The target was 7,8-dihydroneopterin aldolase from Bacteroidales: MKTAIHIGSMRFYAYHGVLPQEQKAGNYFRVEVTLYTDFSRALTSDSLDDTVNYADIYQVIADEMAHPSQLLEHVAGRIITALTHQFPSITGGKIIVTKEKPPITGDIRDVSVVVEW

The starting antibody Fv, numbered sequentially along each chain: VH: QVQLLESGGKLVKPGGSLRLSCAASGFTFSEDMMIWIRQAPGKGLEWISYILPKGGGAIYADSLMGRFTISRDNAKNSLYLQMNSLRTEDTAVYYCARDPIKIDPETGEITETGHWGQGTLVTVSS VL: DIVMTQSPLSLPVTPGEPASISCRSSQSLLYYDGLEYVEWYLQKPGQSPQLLIYLASNRASGVPDRFSGSGSGTDFTLKISRVEAEDAGVYYCMQESNYRYTFGGGTKVEIK

Predicted complex (target, then binder):
């Protein structure tokens, strides 16, 4: 049996970016994660002790989003490191970090970086 | 009528700690990046730190090596600098300031916001 | 960190004459949004610094038009077309990019 916790689009106002104007003005970012962790016991026990609390996962992500990086790739790497350190039962996953309305000439709604590990 | 008023500067022995405050008025404090700058006697300006609006993340000059902590209380319109493990080379006038510019996130409009306080003197001496 | 190198260190000027202050950055401060992220400040004797120029060339509110700024990515200039007695003080450039701000070393303008 393979089990994962998926948290859909989490939205943050943050200050990531290469342009100094991005660093000052901020922007909306989204984070979506799928995290592999064995909660097979929780399927029958109905116990929070047999899973990872997704409220705690959210808080780790929120704390990382509050500290700016220039690159979305670096943001993704910081979040992966923080999650795997805080929750050792996470064995792999997928993260998508999205910047809304990137400062790029053209009609682009958002840009994302994707990391699977 | 933007006003920034620093307080808390005094004589402290090496190794001591001190907390500086900055009271802000005349603008929407929660929307501004706020910064601390210092000036040692007879020396130039040195940026210490800034803090993002709404109590977001903070960035520090590398020379401080984690000894200083910037914080803000948006409900009290107040900016703080906690200084620990003080050294004689930390003797300076400490200025509270708004970031030089502000950019409206919706319109992209740029406004100058480079107001400074009058400073507060910190002396670190045995 | 981005190093800002100012010259000259000291500039004695006769009232009514022009003055020019140079600031050079260790890397380009021109970004692809077309902006150059450099400020100029004046610190008059016994006062806190005041903003003169933002984004290389824009005069701050209340700054006389005898002050002008220009830039070229790494080379930035503050000019005073006709120096007045109240212009005495120390002038600083500052860069505001890369999450870390750095000041130039200062240029002391003295009225002779």
């Amino acid at each position: 049996m393979k089990t994962a916790i998926h948290i859909g689009s989490m939205r943050f106002y943050a200050y990531h970016g290469v342009l100094p104007q991005e660093q000052k003005a901020g922007n909306y970012f989204r984070v979506e994660v799928t995290l592999y962790t064995d909660f097979s016991r929780a399927l029958t026990s109905d116990s929070l002790d047999d899973t990872v609390n997704y409220a705690d996962i959210y808080q780790v992500i929120a704390d990382e989003m509050a500290h700016p990086s220039q690159l979305l790739e670096h943001v993704a790497g910081r979040i992966i490191t923080a999650l795997t350190h805080q929750f050792p039962s996470i064995t792999g996953g997928k993260i998508i970090v999205t910047k809304e309305k990137p400062p790029i000439t053209g009609d682009i709604r958002d840009v994302s970086v994707v990391v699977e590990w | 009528q933007v006003q920034l008023l620093e307080s808390g500067g005094k004589l402290v022995k090496p190794g001591g700690s001190l907390r500086l405050s900055c009271a802000a008025s005349g603008f929407t404090f929660s929307e501004d990046m706020m910064i601390w700058i210092r000036q040692a006697p007879g020396k130039g300006l040195e940026w210490i730190s800034y803090i993002l609006p709404k109590g977001g993340g903070a960035i520090y000059a590398d020379s401080l090596m984690g000894r200083f902590t910037i914080s803000r209380d948006n409900a009290k319109n107040s900016l703080y600098l906690q200084m620990n493990s003080l050294r004689t080379e930390d003797t300076a006038v400490y200025y509270c300031a708004r970031d030089p510019i502000k950019i409206d996130p919706e319109t992209g409009e740029i406004t100058e916001t480079g107001h400074w306080g009058q400073g507060t003197l910190v002396t670190v001496s045995s | 960190d981005i190093v800002m190198t100012q010259s000259p260190l000291s500039l004695p000027v006769t009232p009514g004459e022009p003055a020019s202050i140079s600031c050079r950055s260790s890397q380009s401060l021109l970004y692809y949004d077309g902006l150059e992220y450099v400020e100029w400040y004046l610190q008059k004797p016994g006062q806190s610094p005041q903003l003169l120029i933002y984004l290389a060339s824009n005069r701050a509110s209340g700054v006389p038009d005898r002050f002008s700024g220009s830039g070229s990515g790494t080379d930035f200039t503050l000019k005073i077309s006709r120096v007045e007695a109240e212009d005495a003080g120390v002038y600083y450039c500052m860069q505001e990019s890369n999450y870390r701000y750095t000041f130039g070393g200062g240029t002391k303008v003295e009225i002779k």

All structures and outcomes here were computed, and no affinity was measured.

After light Asn98Phe + Tyr101Phe, the antibody was predicted to bind far more loosely. In CDR-L3, Asn98 had hydrogen-bonded to target Gln70 and Tyr101 to target Lys24. Phenylalanine can make neither side-chain bond, but the variant had no reliable pose, and neither mutation could be blamed individually.

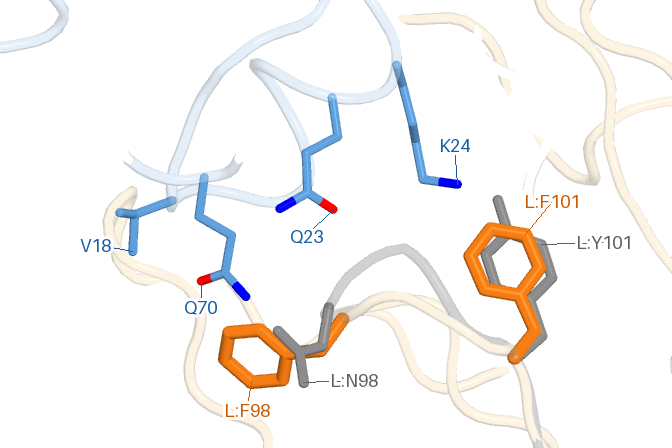
Light Asn98Phe + Tyr101Phe overlaid on the earlier pose near target Gln70 and Lys24, with old side chains gray, new ones orange and target residues blue. Only one of the repeated predictions is pictured each time, with dashes for its possible hydrogen bonds; the text follows the consensus of the predictions, so the two can differ.

Light Glu96Arg brought a large loss in predicted affinity. This CDR-L3 glutamate had packed against target Lys24 and formed a salt bridge with it. Arginine probably turned attraction into repulsion, and no dependable complex emerged.

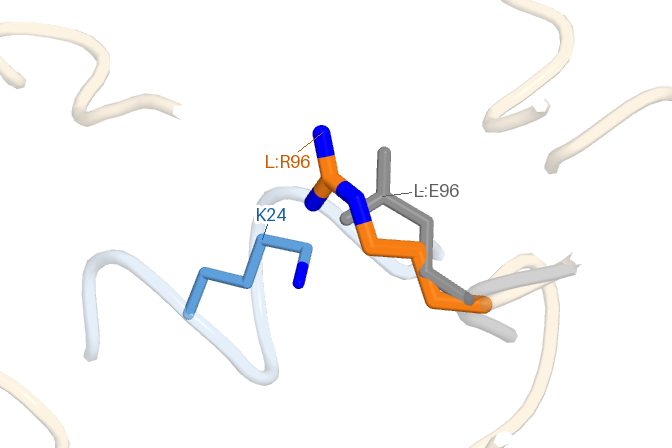
Light Glu96Arg overlaid on the earlier pose beside target Lys24.

For light Tyr101Phe alone, the modelled consequence was a gain, and the variant became the working design. Removing the hydroxyl ended the hydrogen bond to target Lys24 and left no steady contact. Heavy Met33 and light Tyr99 now packed on target Tyr15, and the heavy Ala58 backbone bonded to target His67, while some light-chain packing on target Leu19 and Gln70 disappeared. The benefit seemed indirect, and it cast suspicion on Asn98Phe in the first variant.

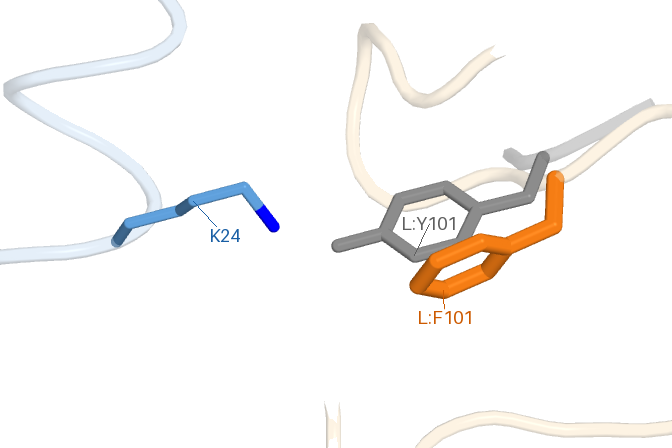
Light Tyr101Phe beside target Lys24.

Between heavy Ile59Leu + light Tyr32Arg and the working design, neither was the better predicted binder, so the pair was set aside. In CDR-H2, leucine packed on target Pro68 as its isomer had. In CDR-L1, arginine only grazed target Leu19, where tyrosine had packed, suggesting that this ring contact was dispensable.

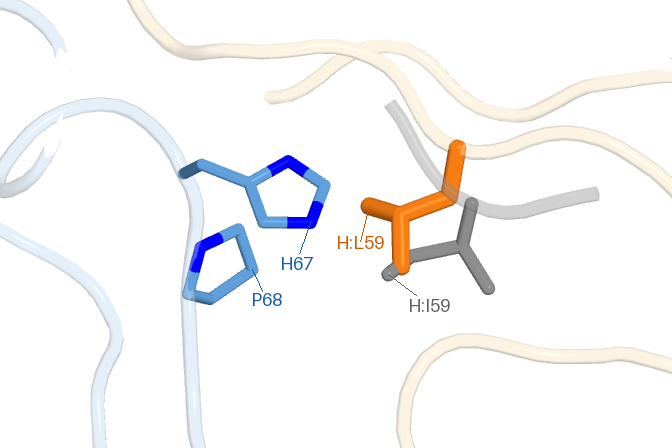
Heavy Ile59Leu near target His67 and Pro68.

For heavy Pro53Lys + light Glu96Met, computed binding was much lower. The pair replaced a rigid CDR-H2 residue lying against target Tyr15 and removed a salt bridge to target Lys24. With no trustworthy pose, their effects could not be separated.

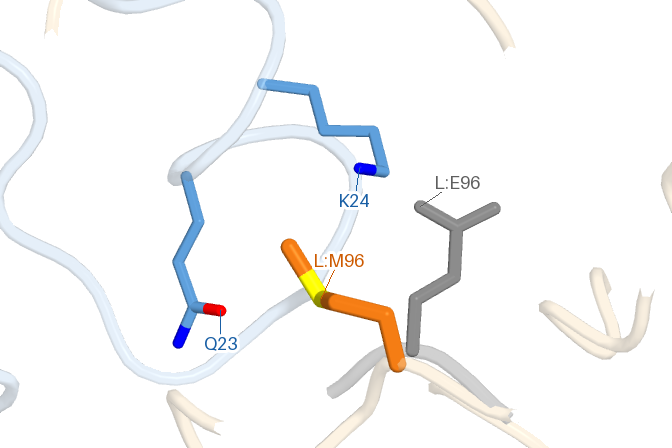
Light Glu96Met overlaid on the earlier pose near target Gln23 and Lys24.

Heavy Ile103Gln + light Tyr99Ser sharply reduced predicted binding. Ile103, in CDR-H3, had packed on target Gln21, Lys24 and Ala25. Tyr99 had hydrogen-bonded to the target backbone at Tyr15, Gly17 and Ser69 while packing on Tyr15, Gln23 and Pro68. The variant could not be placed with confidence. Serine keeps a hydroxyl but lacks tyrosine's reach, and glutamine is more polar than isoleucine, so either could have contributed.

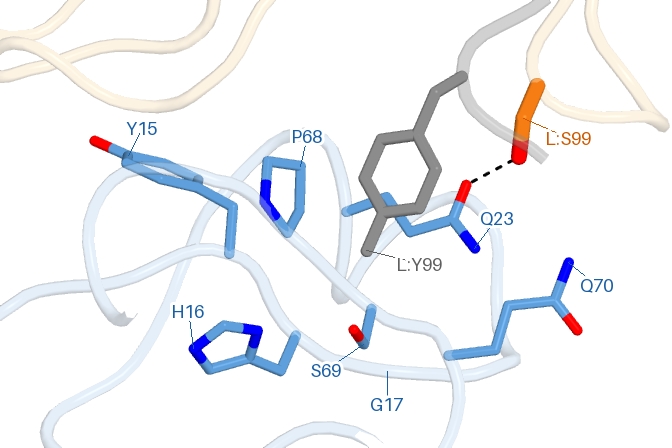
Light Tyr99Ser among target Tyr15, Gly17, Gln23, Pro68 and Ser69.

After heavy Leu52Asn + light Tyr37Phe, the antibody was predicted to bind more tightly, and both mutations were carried forward. Asn52, in CDR-H2, kept leucine's contact with target Tyr15 but lost Pro68. Phe37, in CDR-L1, kept packing on target Pro20 and Lys24 and added Gln21. Heavy Lys54 also reached target Tyr13, and light Tyr31 and Asp33 regained target Leu19, though the heavy Ala58 bond was lost. The loops may have settled more snugly, but neither mutation was tested alone.

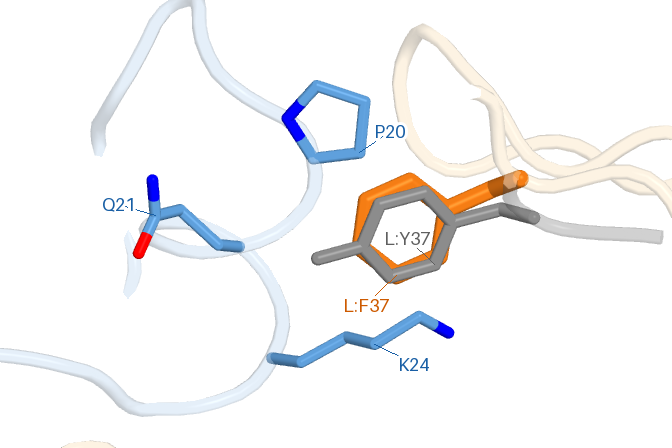
Light Tyr37Phe near target Pro20, Gln21 and Lys24.

With light Tyr99Leu, predicted affinity fell far below that of the working design. Leucine retained only the packing on target Gln23, losing all of tyrosine's hydrogen bonds. Light Asn98 also lost its bonds to target Gln23 and Gln70, and light Asp33 its bond to target Gln21. Hydrophobic bulk apparently could not replace a ring that carried a hydroxyl to the target's backbone.

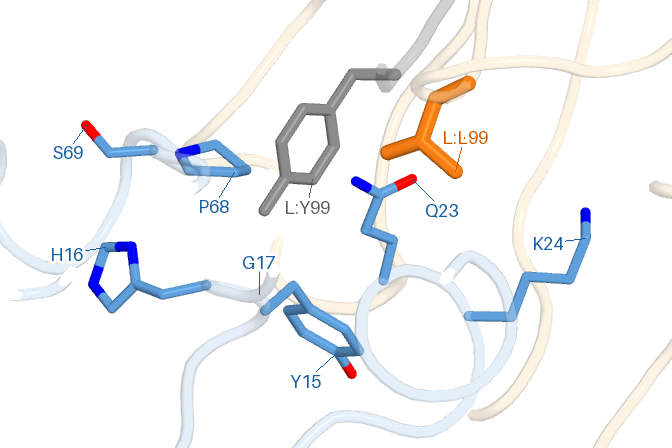
Light Tyr99Leu among target Tyr15, Gly17, Gln23, Pro68 and Ser69.

The computed effect of heavy Ile101Leu + light Tyr99Arg was a loss. Leucine, in CDR-H3, only brushed target Lys24, where isoleucine had packed. Arginine kept the bond to the target Tyr15 backbone and packing on Gln23 and Pro68, but missed Gly17 and Ser69. Heavy Glu106 gained a salt bridge to target Lys101, while heavy Lys54 left target Tyr13. A long hydrogen-bond donor seemed to imitate tyrosine only in part, though the paired mutation blurred that reading.

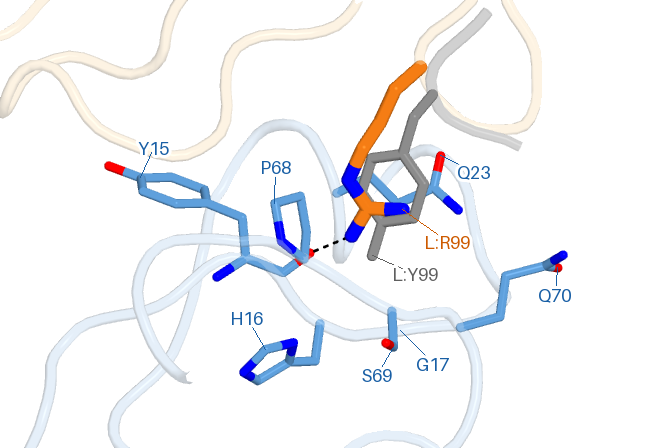
Light Tyr99Arg among target Tyr15, Gly17, Gln23, Pro68 and Ser69.

Of the light Tyr31Arg variant and the working design, the better predicted binder by far was the working design. This CDR-L1 tyrosine had covered target Leu19 and Pro20, whereas arginine held only Pro20. Light Asp33 and Phe37 also lost packing, although the heavy Ala58 bond returned. A flexible, charged side chain probably suited this nonpolar patch poorly.

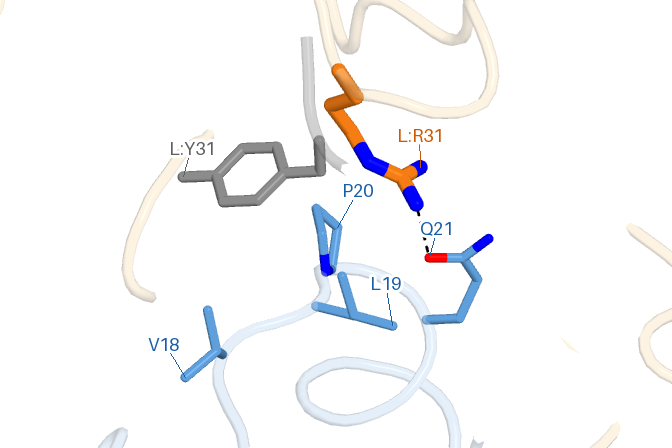
Light Tyr31Arg near target Leu19 and Pro20.

For heavy Asp99Lys, modelled binding was far lower. This CDR-H3 aspartate had formed a salt bridge with target Lys24, and the variant yielded no credible pose. As at light 96, reversing the charge of a direct partner likely caused repulsion.

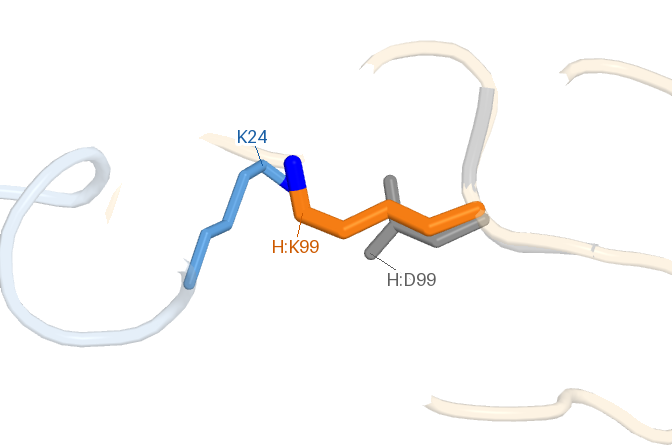
Heavy Asp99Lys overlaid on the earlier pose beside target Lys24.

Light Glu96Trp left predicted binding about the same and was not kept. The salt bridge to target Lys24 gave way to packing on Pro20, Gln23 and Lys24. Heavy Met33 lost its packing, and heavy Gly57 its backbone bond to target Ala66. The broad ring plausibly compensated for these losses, so an acid was not essential here.

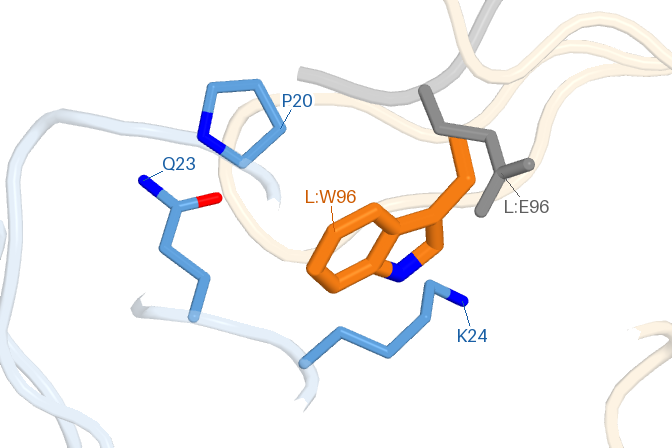
Light Glu96Trp near target Pro20, Gln23 and Lys24.

After heavy Pro105Glu, the antibody was expected to bind much as before, and the working design stood. This CDR-H3 position traded packing on target Ala25 for packing on Tyr13 and a salt bridge to Lys101, while the heavy Gly57 bond disappeared. Exposed salt bridges compete with water, which may explain why this one brought no net benefit.

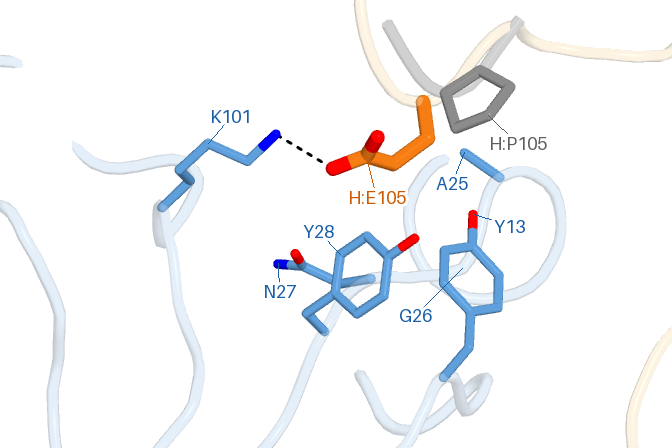
Heavy Pro105Glu near target Tyr13, Ala25 and Lys101.

Heavy Met33Arg produced a gain in predicted affinity and joined the working design. In CDR-H1, methionine had packed on target Tyr15 and Lys24. Arginine instead hydrogen-bonded to the target Gln23 backbone, despite lying near the positive Lys24. Heavy Lys54 gained a backbone bond to target Tyr15 and heavy Glu106 a salt bridge to target Lys101, while contacts from heavy Pro53, heavy Gly57 and light Asn98 diminished. The new bonds perhaps outweighed the repulsion because both acidic partners of Lys24 remained.

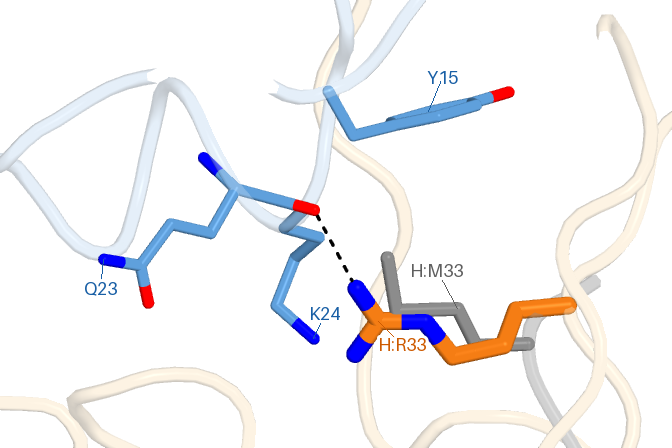
Heavy Met33Arg near target Tyr15, Gln23 and Lys24.

For heavy Pro53Ala, the computed result was a large loss. Proline by now made only glancing contact with target Tyr15, yet the variant had no convincing pose. Contacts did not explain this. Proline may have held CDR-H2 in shape, which would also fit the earlier variant containing Pro53Lys.

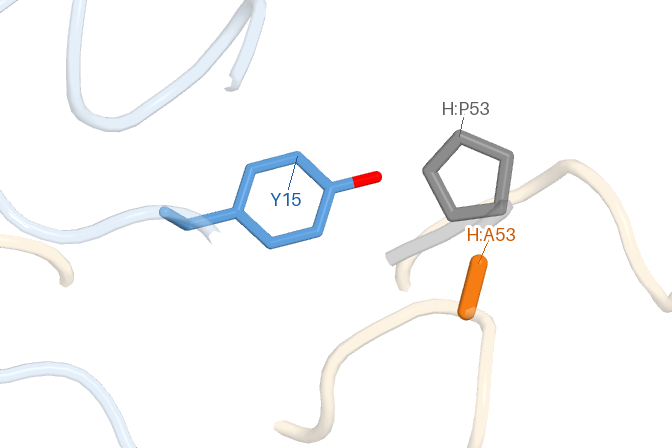
Heavy Pro53Ala overlaid on the earlier pose beside target Tyr15.

Heavy Pro105Met + light Asp33Asn roughly tied with the working design in predicted binding and was not adopted. Methionine packed on target Tyr28 in place of Ala25. Asparagine, in CDR-L1, lost the packing on target Leu19 but still bonded to Gln21, now through backbone. Light Tyr31 and Leu35 also shed some packing. Heavy 105 again appeared tolerant of change.

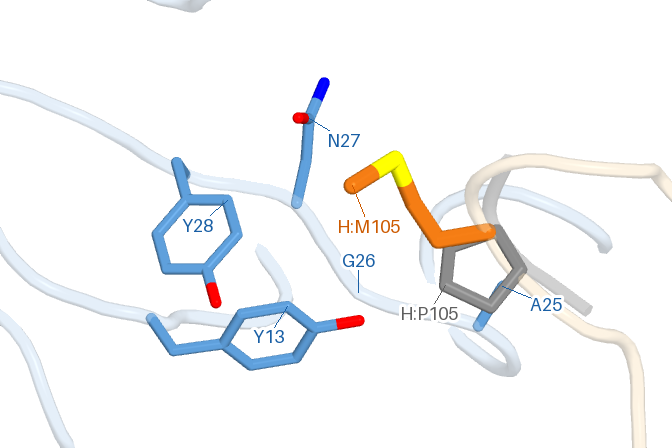
Heavy Pro105Met near target Ala25 and Tyr28.

The best design combined heavy Met33Arg + Leu52Asn with light Tyr37Phe + Tyr101Phe. It was predicted to bind far better than the start, with a moderately confident interface: VH: QVQLLESGGKLVKPGGSLRLSCAASGFTFSEDRMIWIRQAPGKGLEWISYINPKGGGAIYADSLMGRFTISRDNAKNSLYLQMNSLRTEDTAVYYCARDPIKIDPETGEITETGHWGQGTLVTVSS VL: DIVMTQSPLSLPVTPGEPASISCRSSQSLLYYDGLEFVEWYLQKPGQSPQLLIYLASNRASGVPDRFSGSGSGTDFTLKISRVEAEDAGVYYCMQESNYRFTFGGGTKVEIK

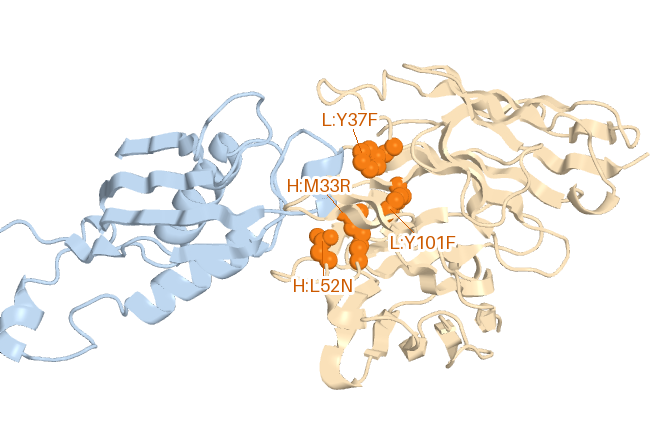
The final complex, with the target pale blue, the antibody pale orange and side chains that differ from the start as orange spheres.

Overall, the predictions favored an interface carried by light Tyr99, light Tyr31 and the partners of target Lys24. Light 99 needed tyrosine's ring and hydroxyl to reach the target backbone at Tyr15, Gly17 and Ser69, and light 31 preferred its aromatic ring over target Leu19 and Pro20. Target Lys24 was best met by aspartate at heavy 99 and glutamate or tryptophan at light 96, with heavy Ile101 and Ile103 packing alongside.

The models also favored arginine at heavy 33 to bond with the target Gln23 backbone, phenylalanine at light 101, and heavy Asn52 together with light Phe37. Heavy 105 accepted varied side chains without benefit. The changes to avoid were positive charges at heavy 99, light 96 or light 31, replacing light Tyr99 or heavy Pro53, and probably phenylalanine at light 98.